# Designing a minibinder for a MarR family regulator

The target is a DNA-binding MarR family transcriptional regulator from Micrococcales.

Target sequence: MTEKALAVDAWEALFRAQVSVLRQLTAEFPTNEISFTEYDVLFNLSRADGRRLRIRDLIPHLLLSQPSVSRLIDRLAQRGLVEKLPDATDARGTIVALTPAGYELFKRVAVNHVESISRRVGGRLSPDELAELTALCRRLRD

Starting binder: MKSLAEKLSKIANLNNGSDEEIRAQLRPVAEELLEAIKESEKKDPDLIWFVEYILENIDEFSLKPIYFSLQMLIFVFEREQQ

Computed backbone of the complex, before any changes:
């Protein structure tokens, strides 16, 4: 098999694996409290310094269009899960901050989601294989 | 009759439409792909699910992820048929 054919096969395998895992994780996600896309917002905020990000810095981490992100943030704010703050460096910018209630909800949902990841990814690969997969994927990103 | 890949490429080359107009053109391509996969011998459930996922979110997702996902879905599906 040529080096080009191997590369195309690897590219297809990555895509198929991502779709298969996403399907399984989506099916198991506990949507009774928040949606998968809402969780993704809370997750990205939870990792940020001070648990806050400018909306413009949040958007690249999401699959959603800018108007959809704005509507999603408004819904989360109405539920008291995030807070919208003015951006001191940009009068038209908005900072989104995770509230204590939002952080507690994120942690509760994250327990279930991490368990789902563990079953769907960890259950299929050994620890050495998981480490190797991570390293290989990081090299593709460089 | 143009292939799905050609139909998708034509949409990507038309930079004149609003987001709403472009999404309206993408929807029939995704729907045709979905029907083709459902009528194929393999009926790959992951491919069916992902096209349905795109259709469910076609008004909410950024256009670039939609284009890339449909392009890859078509590519993978067509290789499967060969």
């Amino acid at each position: 098999m040529t080096e080009k054919a191997l590369a195309v096969d690897a590219w297809e395998a990555l895509f198929r694996a991502q779709v298969s895992v996403l399907r399984q994780l989506t099916a198991e996600f506990p949507t009774n409290e928040i949606s998968f896309t809402e969780y993704d917002v809370l997750f990205n905020l939870s990792r940020a310094d001070g648990r806050r990000l400018r909306i413009r810095d949040l958007i690249p981490h999401l699959l959603l269009s800018q108007p959809s992100v704005s509507r999603l943030i408004d819904r989360l704010a109405q539920r008291g899960l995030v807070e919208k703050l003015p951006d001191a460096t940009d009068a038209r910018g908005t900072i989104v901050a995770l509230t204590p209630a939002g952080y507690e909800l994120f942690k509760r949902v994250a327990v279930n989601h991490v368990e789902s990841i563990s079953r769907r990814v960890g259950g299929r690969l050994s620890p050495d294989e998981l480490a190797e997969l991570t390293a290989l994927c990081r090299r593709l990103r460089d | 009759m143009k292939s799905l890949a050609e139909k998708l490429s034509k949409i990507a080359n038309l930079n004149n439409g609003s987001d709403e107009e472009i999404r309206a053109q993408l929807r029939p391509v995704a729907e045709e792909l979905l029907e083709a996969i459902k009528e194929s011998e393999k009926k790959d459930p992951d491919l069916i699910w992902f096209v349905e996922y795109i259709l469910e979110n076609i008004d909410e997702f950024s256009l670039k992820p939609i284009y890339f996902s449909l392009q890859m879905l078509i590519f993978v599906f067509e290789r499967e048929q060969q």

Every structure and outcome here is computed, with a model's assessment of the interface standing in for a laboratory assay.

## The binder's loop and its flanking helices

Round 1. The starting binder is the reference. Its L47, in helix 3, grazes target R16. In its loop, F61 rests against target L63 and L64, while E60 hydrogen-bonds to target S65 and S68 and forms a salt bridge with R71. What happens with L47Y, E60F and F61L?

Prediction: The design scores far below the reference, and the model cannot place it on the target with confidence. Losing the salt bridge may matter, but there are no reliable contacts to separate the mutations.

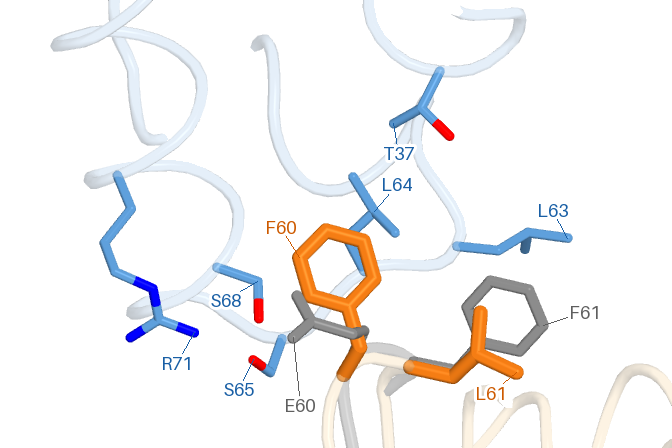
E60F and F61L near target L63, L64, S65, S68 and R71, with old side chains gray, new ones orange and target residues blue. Dashes in these pictures mark polar contacts in a single prediction; the text counts only contacts that most of the models share.

Round 2. Binder F68, in helix 4, lies against target W11. What does F68V do?

Prediction: The modelled interaction is essentially unchanged, and the reference stays. Valine makes no steady target contact, so the ring's contact with W11 seems dispensable.

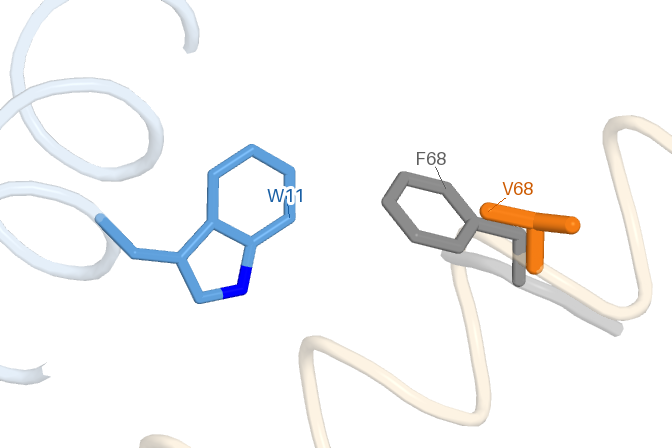
F68V beside target W11.

Round 3. Binder E60 bonds to target S65 and S68 and pairs with R71. How does the shorter acid of E60D fare?

Prediction: It scores level with the reference, which is retained. Aspartate preserves the hydrogen bonds and salt bridge, so either length appears to serve. Binder E80 loses its salt bridge to target R16 without evident cost.

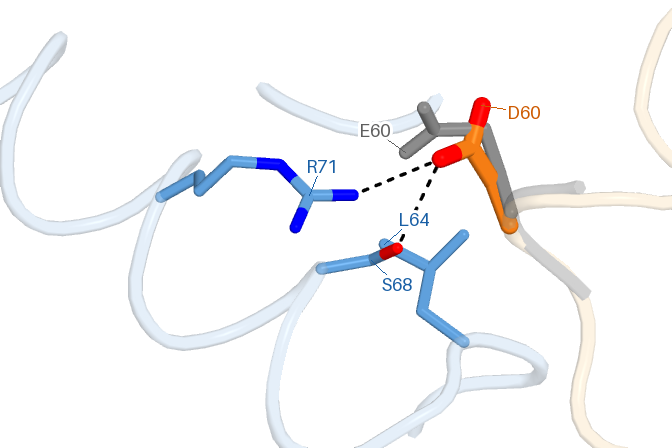
E60D with target L64, S68 and R71.

Round 4. Binder D46, in helix 3, hydrogen-bonds to target S20 and pairs with R23. The binder's loop residue S62 bonds to the backbone of target L63 and L64, and its V76, in helix 4, nestles among target E12, F15 and R16. What follows from D46A, S62R and V76A?

Prediction: The modelled interaction gets weaker, and the mutations are dropped. R62 reaches the backbone of target L62, but A46 gives up the hydrogen bond and salt bridge, and A76 loses touch with E12. The alanines may remove more than arginine adds, though none is tested alone.

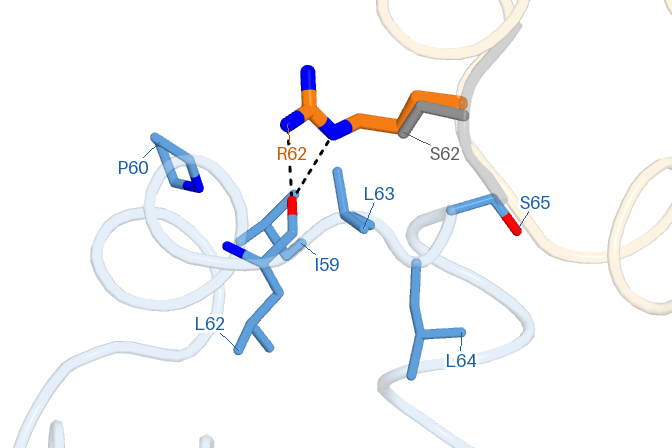
S62R alongside target I59, P60 and L62 through S65.

Round 5. Binder L47 brushes target R16, while binder E60 and E80 pair with target R71 and R16, respectively. How do L47F, E60R and E80R compare?

Prediction: This design falls below the reference and is set aside. F47 meets target F15 and R16, R60 bonds to target T37, and R80 pairs with target E12. However, both original salt bridges are gone, and the new arginines sit near target R75 and R16. Repulsion between positive charges plausibly outweighs the gains.

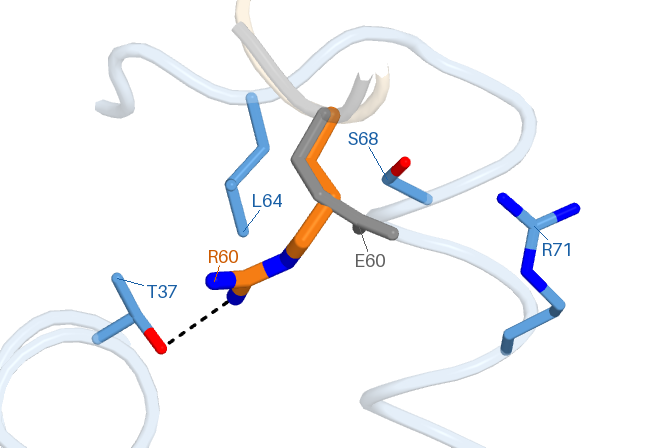
E60R with target T37, L64, S68 and R71.

Round 6. Binder M72, in helix 4, touches the rings of target W11 and F15. What is the effect of M72W?

Prediction: The modelled interaction becomes much weaker, so the reference stands. Tryptophan touches the same residues, and the contacts alone do not explain the drop. A large, rigid ring may crowd a space that flexible methionine can adapt to.

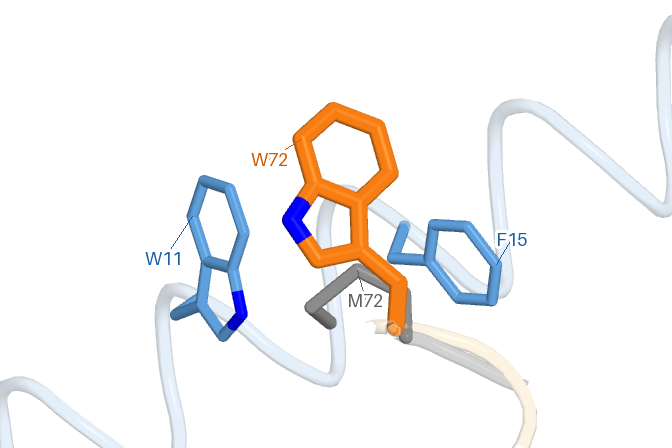
M72W next to target W11 and F15.

Round 7. Binder L47 lies at the edge of target R16, binder E60 pairs with target R71, and binder L73 leans on target F15. What comes of L47E, E60S and L73W?

Prediction: The result is far below the reference and is discarded. E47 gains a salt bridge to R16, but S60 loses the one to R71. W73 spreads across target F15, R16 and V19, while binder V76 loses contact with F15 and R16. Crowding and the missing acid at 60 could both contribute.

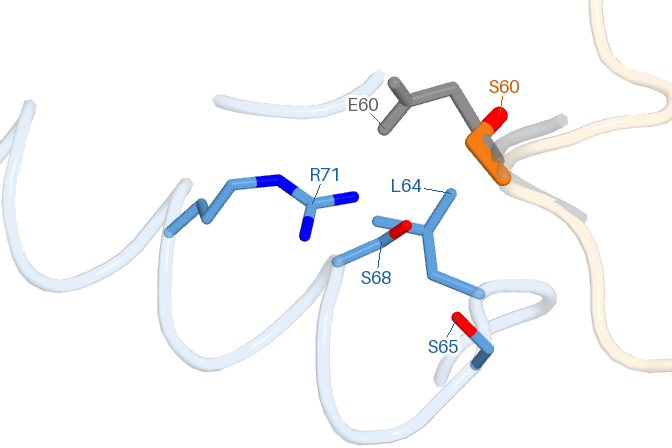
E60S near target L64, S65, S68 and R71.

## Around target L63

Round 8. Binder S62 hydrogen-bonds to the backbone of target L63 and L64. What changes with S62K?

Prediction: The modelled interaction gets stronger, and this design becomes the reference. K62 keeps the backbone-to-backbone bond with L63, lies along L63 and L64, and bonds to the backbone of target I59 and L62. Lysine probably suits the site because its carbon chain can cover leucines while its amine reaches backbone oxygens. Binder E80 again loses its salt bridge.

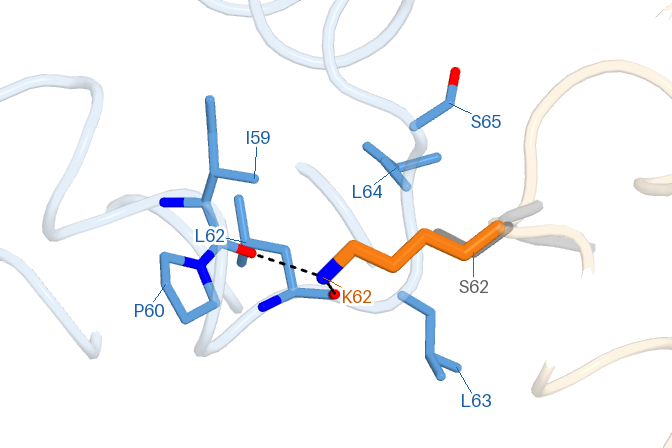
S62K beside target I59, P60 and L62 through S65.

Round 9. Binder E60 pairs with target R71, binder F61 contacts target L63 and L64, and binder M72 meets target W11 and F15. Where do E60D, F61W and M72G leave the design?

Prediction: It scores above the reference and replaces it, carrying all three mutations forward with K62. D60 retains the salt bridge, W61 rests on L63, and G72 only skims W11 and F15. Binder Y53 now reaches target L22, and binder V76 reaches W11. Removing bulk at 72 may let helix 4 settle better, consistent with round 6, but the gain belongs to the set.

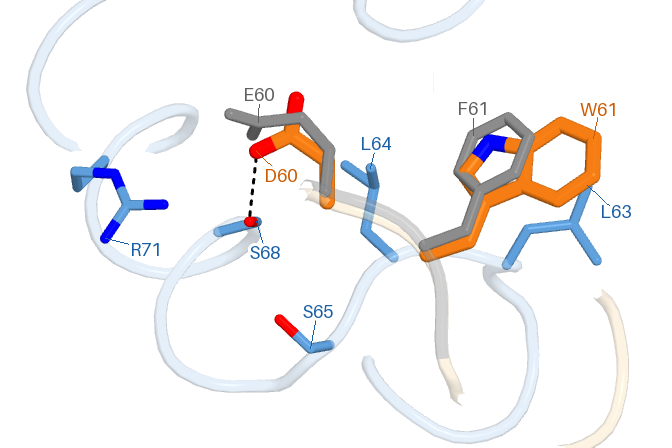
E60D and F61W with target L63, L64, S65, S68 and R71.

## Along helix 4

Round 10. Binder V76 sits among target W11, E12, F15 and R16. Does V76I make a difference?

Prediction: The modelled interaction holds steady, and valine stays. Isoleucine touches the same residues, suggesting that either branched, nonpolar side chain fits.

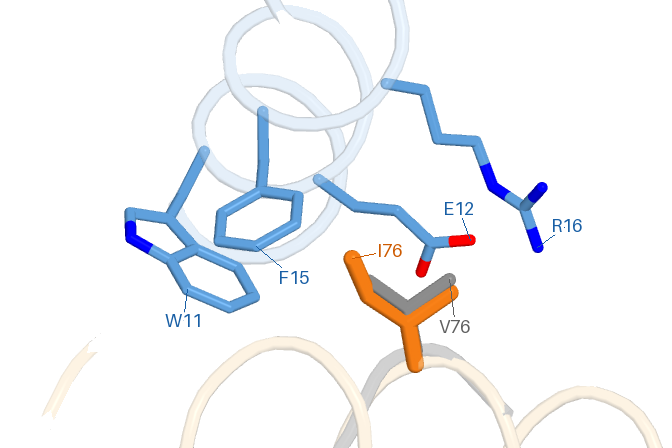
V76I among target W11, E12, F15 and R16.

Round 11. Binder P65, at the start of helix 4, rests against target L63. Binder V76 contacts target W11, E12, F15 and R16, and binder E80 now only grazes R16. What about P65A, V76I and E80Q?

Prediction: The design drops far below the reference and is not kept. A65 hardly reaches L63, I76 misses W11, and Q80 still just brushes R16. Since V76I alone is neutral, suspicion falls on the other mutations or the combination. Proline may both cover L63 and hold the neighboring loop in shape.

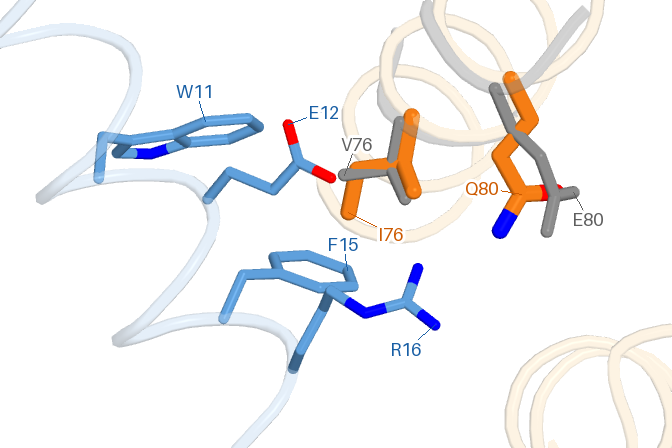
V76I and E80Q near target W11, E12, F15 and R16.

Round 12. Binder F77 has no lasting contact with the target. What does the hydroxyl added by F77Y do?

Prediction: The design is on a par with the reference, which remains. Tyrosine finds no steady partner on the target either, probably explaining the indifference.

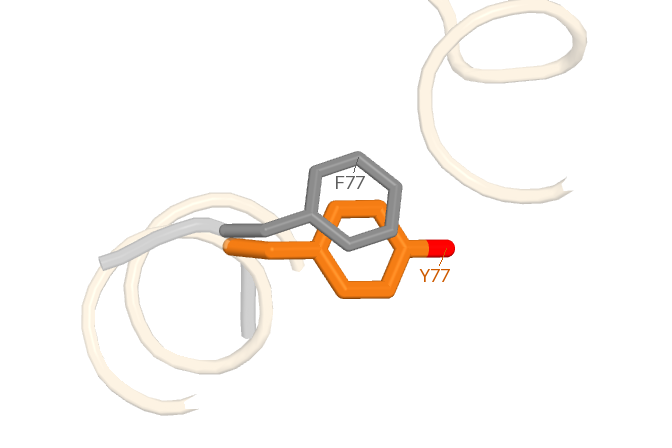
F77Y, with no target residue close enough to be drawn.

Round 13. Binder E20, in helix 2, has no steady target contact. Binder S69 skims target F15, and binder V76 touches target W11, E12, F15 and R16. How does the interface respond to E20A, S69K and V76I?

Prediction: The modelled interaction is about the same, so nothing is carried forward. A20 stays out of contact, I76 keeps valine's partners, and K69 reaches target L63. Extra contact with this already covered leucine apparently adds little.

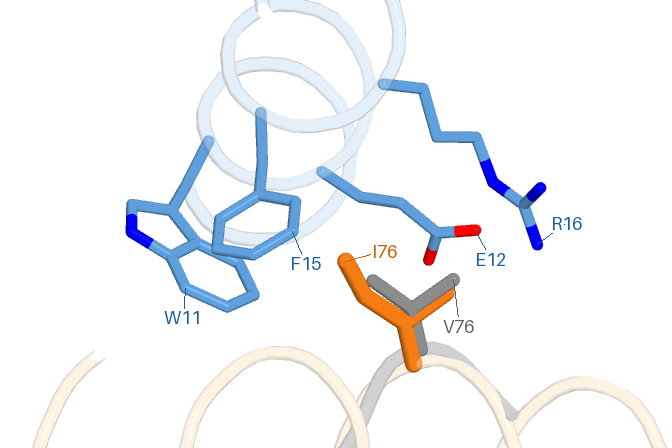
V76I with target W11, E12, F15 and R16.

## The loop and helix 3

Round 14. The binder's own R23, in helix 2, brushes target S65. Binder W61 and K62 cover target L63, and K62 also bonds to the backbone of target I59 and L62. What results from R23S, W61Q and K62M?

Prediction: A much weaker modelled interaction leaves the reference in place. S23 has no steady target contact, and Q61 only grazes L63 through S65. M62 still covers the leucines but, lacking an amine, loses the bonds to I59 and L62. Those bonds and the ring at 61 may both matter.

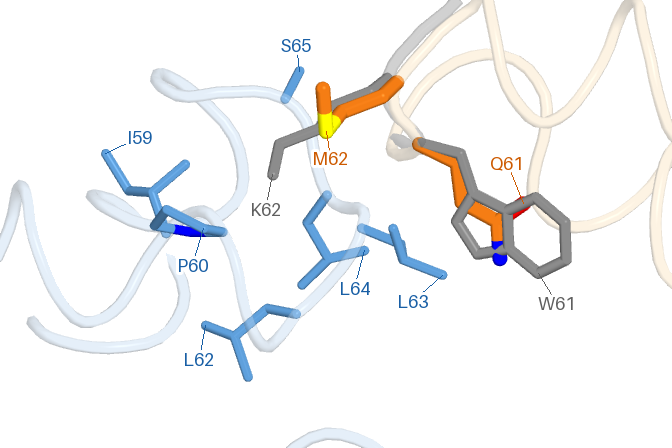
K62M and W61Q beside target I59, P60 and L62 through S65.

Round 15. Binder P45 lightly touches target R23. Binder D46 bonds to target S20 and pairs with target R23, while binder D60 pairs with target R71. How do P45A, D46M and D60M fare?

Prediction: They score below the reference and are dropped. A45 still brushes R23, M46 lies against target R16, V19 and S20, and M60 keeps backbone bonds to target S65 and S68. Both salt bridges disappear, and nonpolar contact seems a poor substitute beside these arginines.

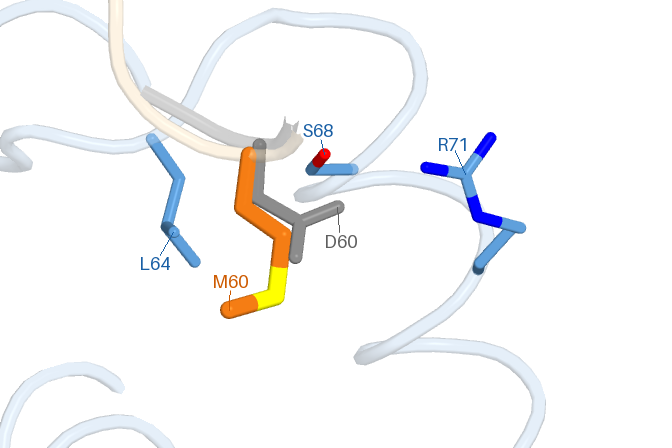
D60M near target L64, S68 and R71.

Round 16. Binder D46 engages target S20 and R23, binder L47 grazes target R16, and binder W49 lies across target L22, R23 and T26. What do D46Q, L47F and W49F bring?

Prediction: The modelled interaction weakens, and the reference is unchanged. F47 rests against R16, and F49 keeps tryptophan's partners. Q46 still bonds to S20 but, being neutral, forms no salt bridge with R23. That loss fits rounds 4 and 15, although the smaller ring at 49 could also contribute.

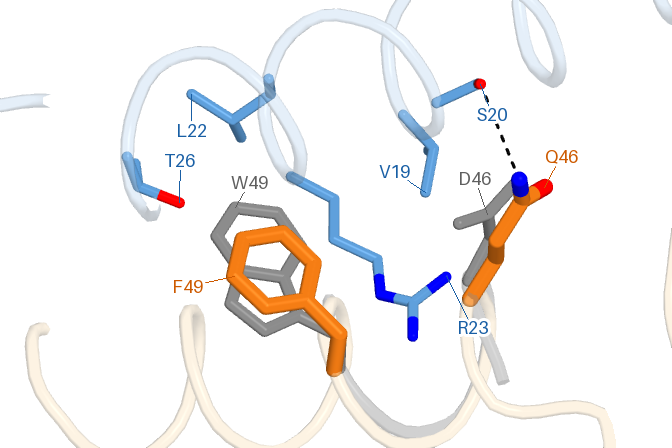
W49F and D46Q with target V19, S20, L22, R23 and T26.

## Helix 4 and target residues 8 to 16

Round 17. Binder R79 touches target V8 and forms salt bridges with D9 and E12. Binder S69 and E80 skim target F15 and R16, respectively. What happens with S69L, R79Y and E80Y?

Prediction: The design lands far below the reference and is discarded. L69 still only skims F15. Y79 hydrogen-bonds to D9 and Y80 to E12 and R16, but the salt bridges are gone, and binder F50 shifts from target F15 to L22. Neutral rings probably cannot replace a positive charge beside these acids.

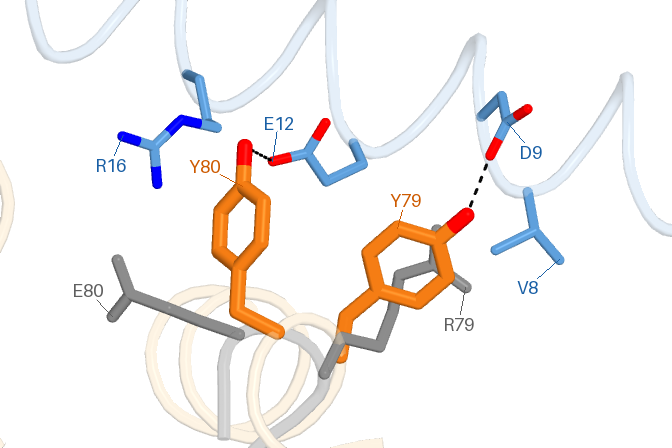
R79Y and E80Y near target V8, D9, E12 and R16.

Round 18. Binder V76 occupies the space between target W11, E12, F15 and R16. What does V76D do there?

Prediction: The modelled interaction gets much weaker, and valine is retained. Aspartate gains a salt bridge with R16, but sits near the like charge of E12 and loses contact with W11 and F15. With isoleucine tolerated, the site appears to need nonpolar contact more than another ion pair.

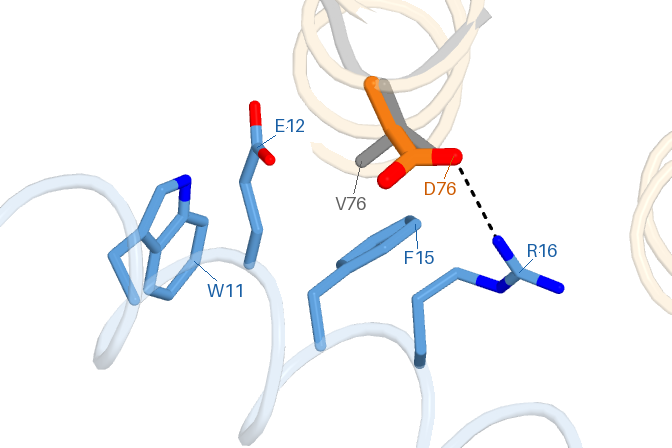
V76D among target W11, E12, F15 and R16.

## What the target wants

The best design comes from round 9 and carries E60D, F61W, S62K and M72G. Its interface is confidently modelled and scores above that of the starting binder.

Final sequence: MKSLAEKLSKIANLNNGSDEEIRAQLRPVAEELLEAIKESEKKDPDLIWFVEYILENIDDWKLKPIYFSLQGLIFVFEREQQ

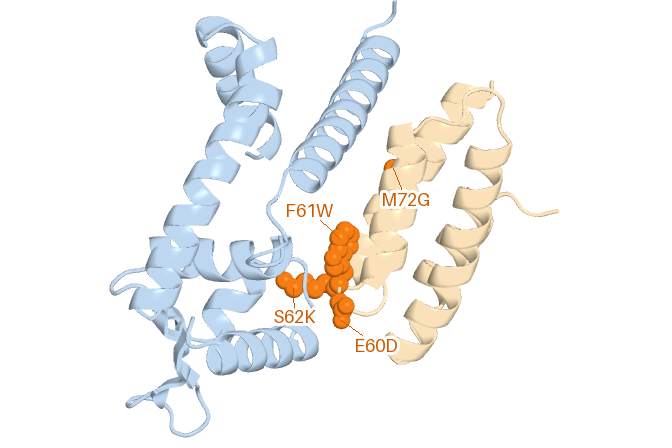
The final complex, with the target pale blue, the binder pale orange and side chains that differ from the start as orange spheres.

In the binder's loop, the predictions favor lysine at 62, the only gain traced to a single mutation, to cover target L63 and L64 and bond to the nearby backbone. They also favor an acid of either length at 60, facing target S68 and R71. An aromatic at 61 and proline at 65 cover L63, though their support comes from combined mutations.

In helix 3, the predictions favor aspartate at 46 for target S20 and R23, again from combined mutations. Binder W49, F50 and Y53 line the target helix from F15 to T26, but their individual importance is untested.

In helix 4, the predictions favor valine or isoleucine at 76 against target W11 and F15, and probably arginine at 79 for target D9 and E12. Glycine is accepted at 72, while positions 68 and 77 tolerate the changes tried.

The clearest things to avoid are tryptophan at 72 and aspartate at 76. Combined mutations also argue against extra bulk at 73 and against removing or reversing the charges at 46, 60 and 79.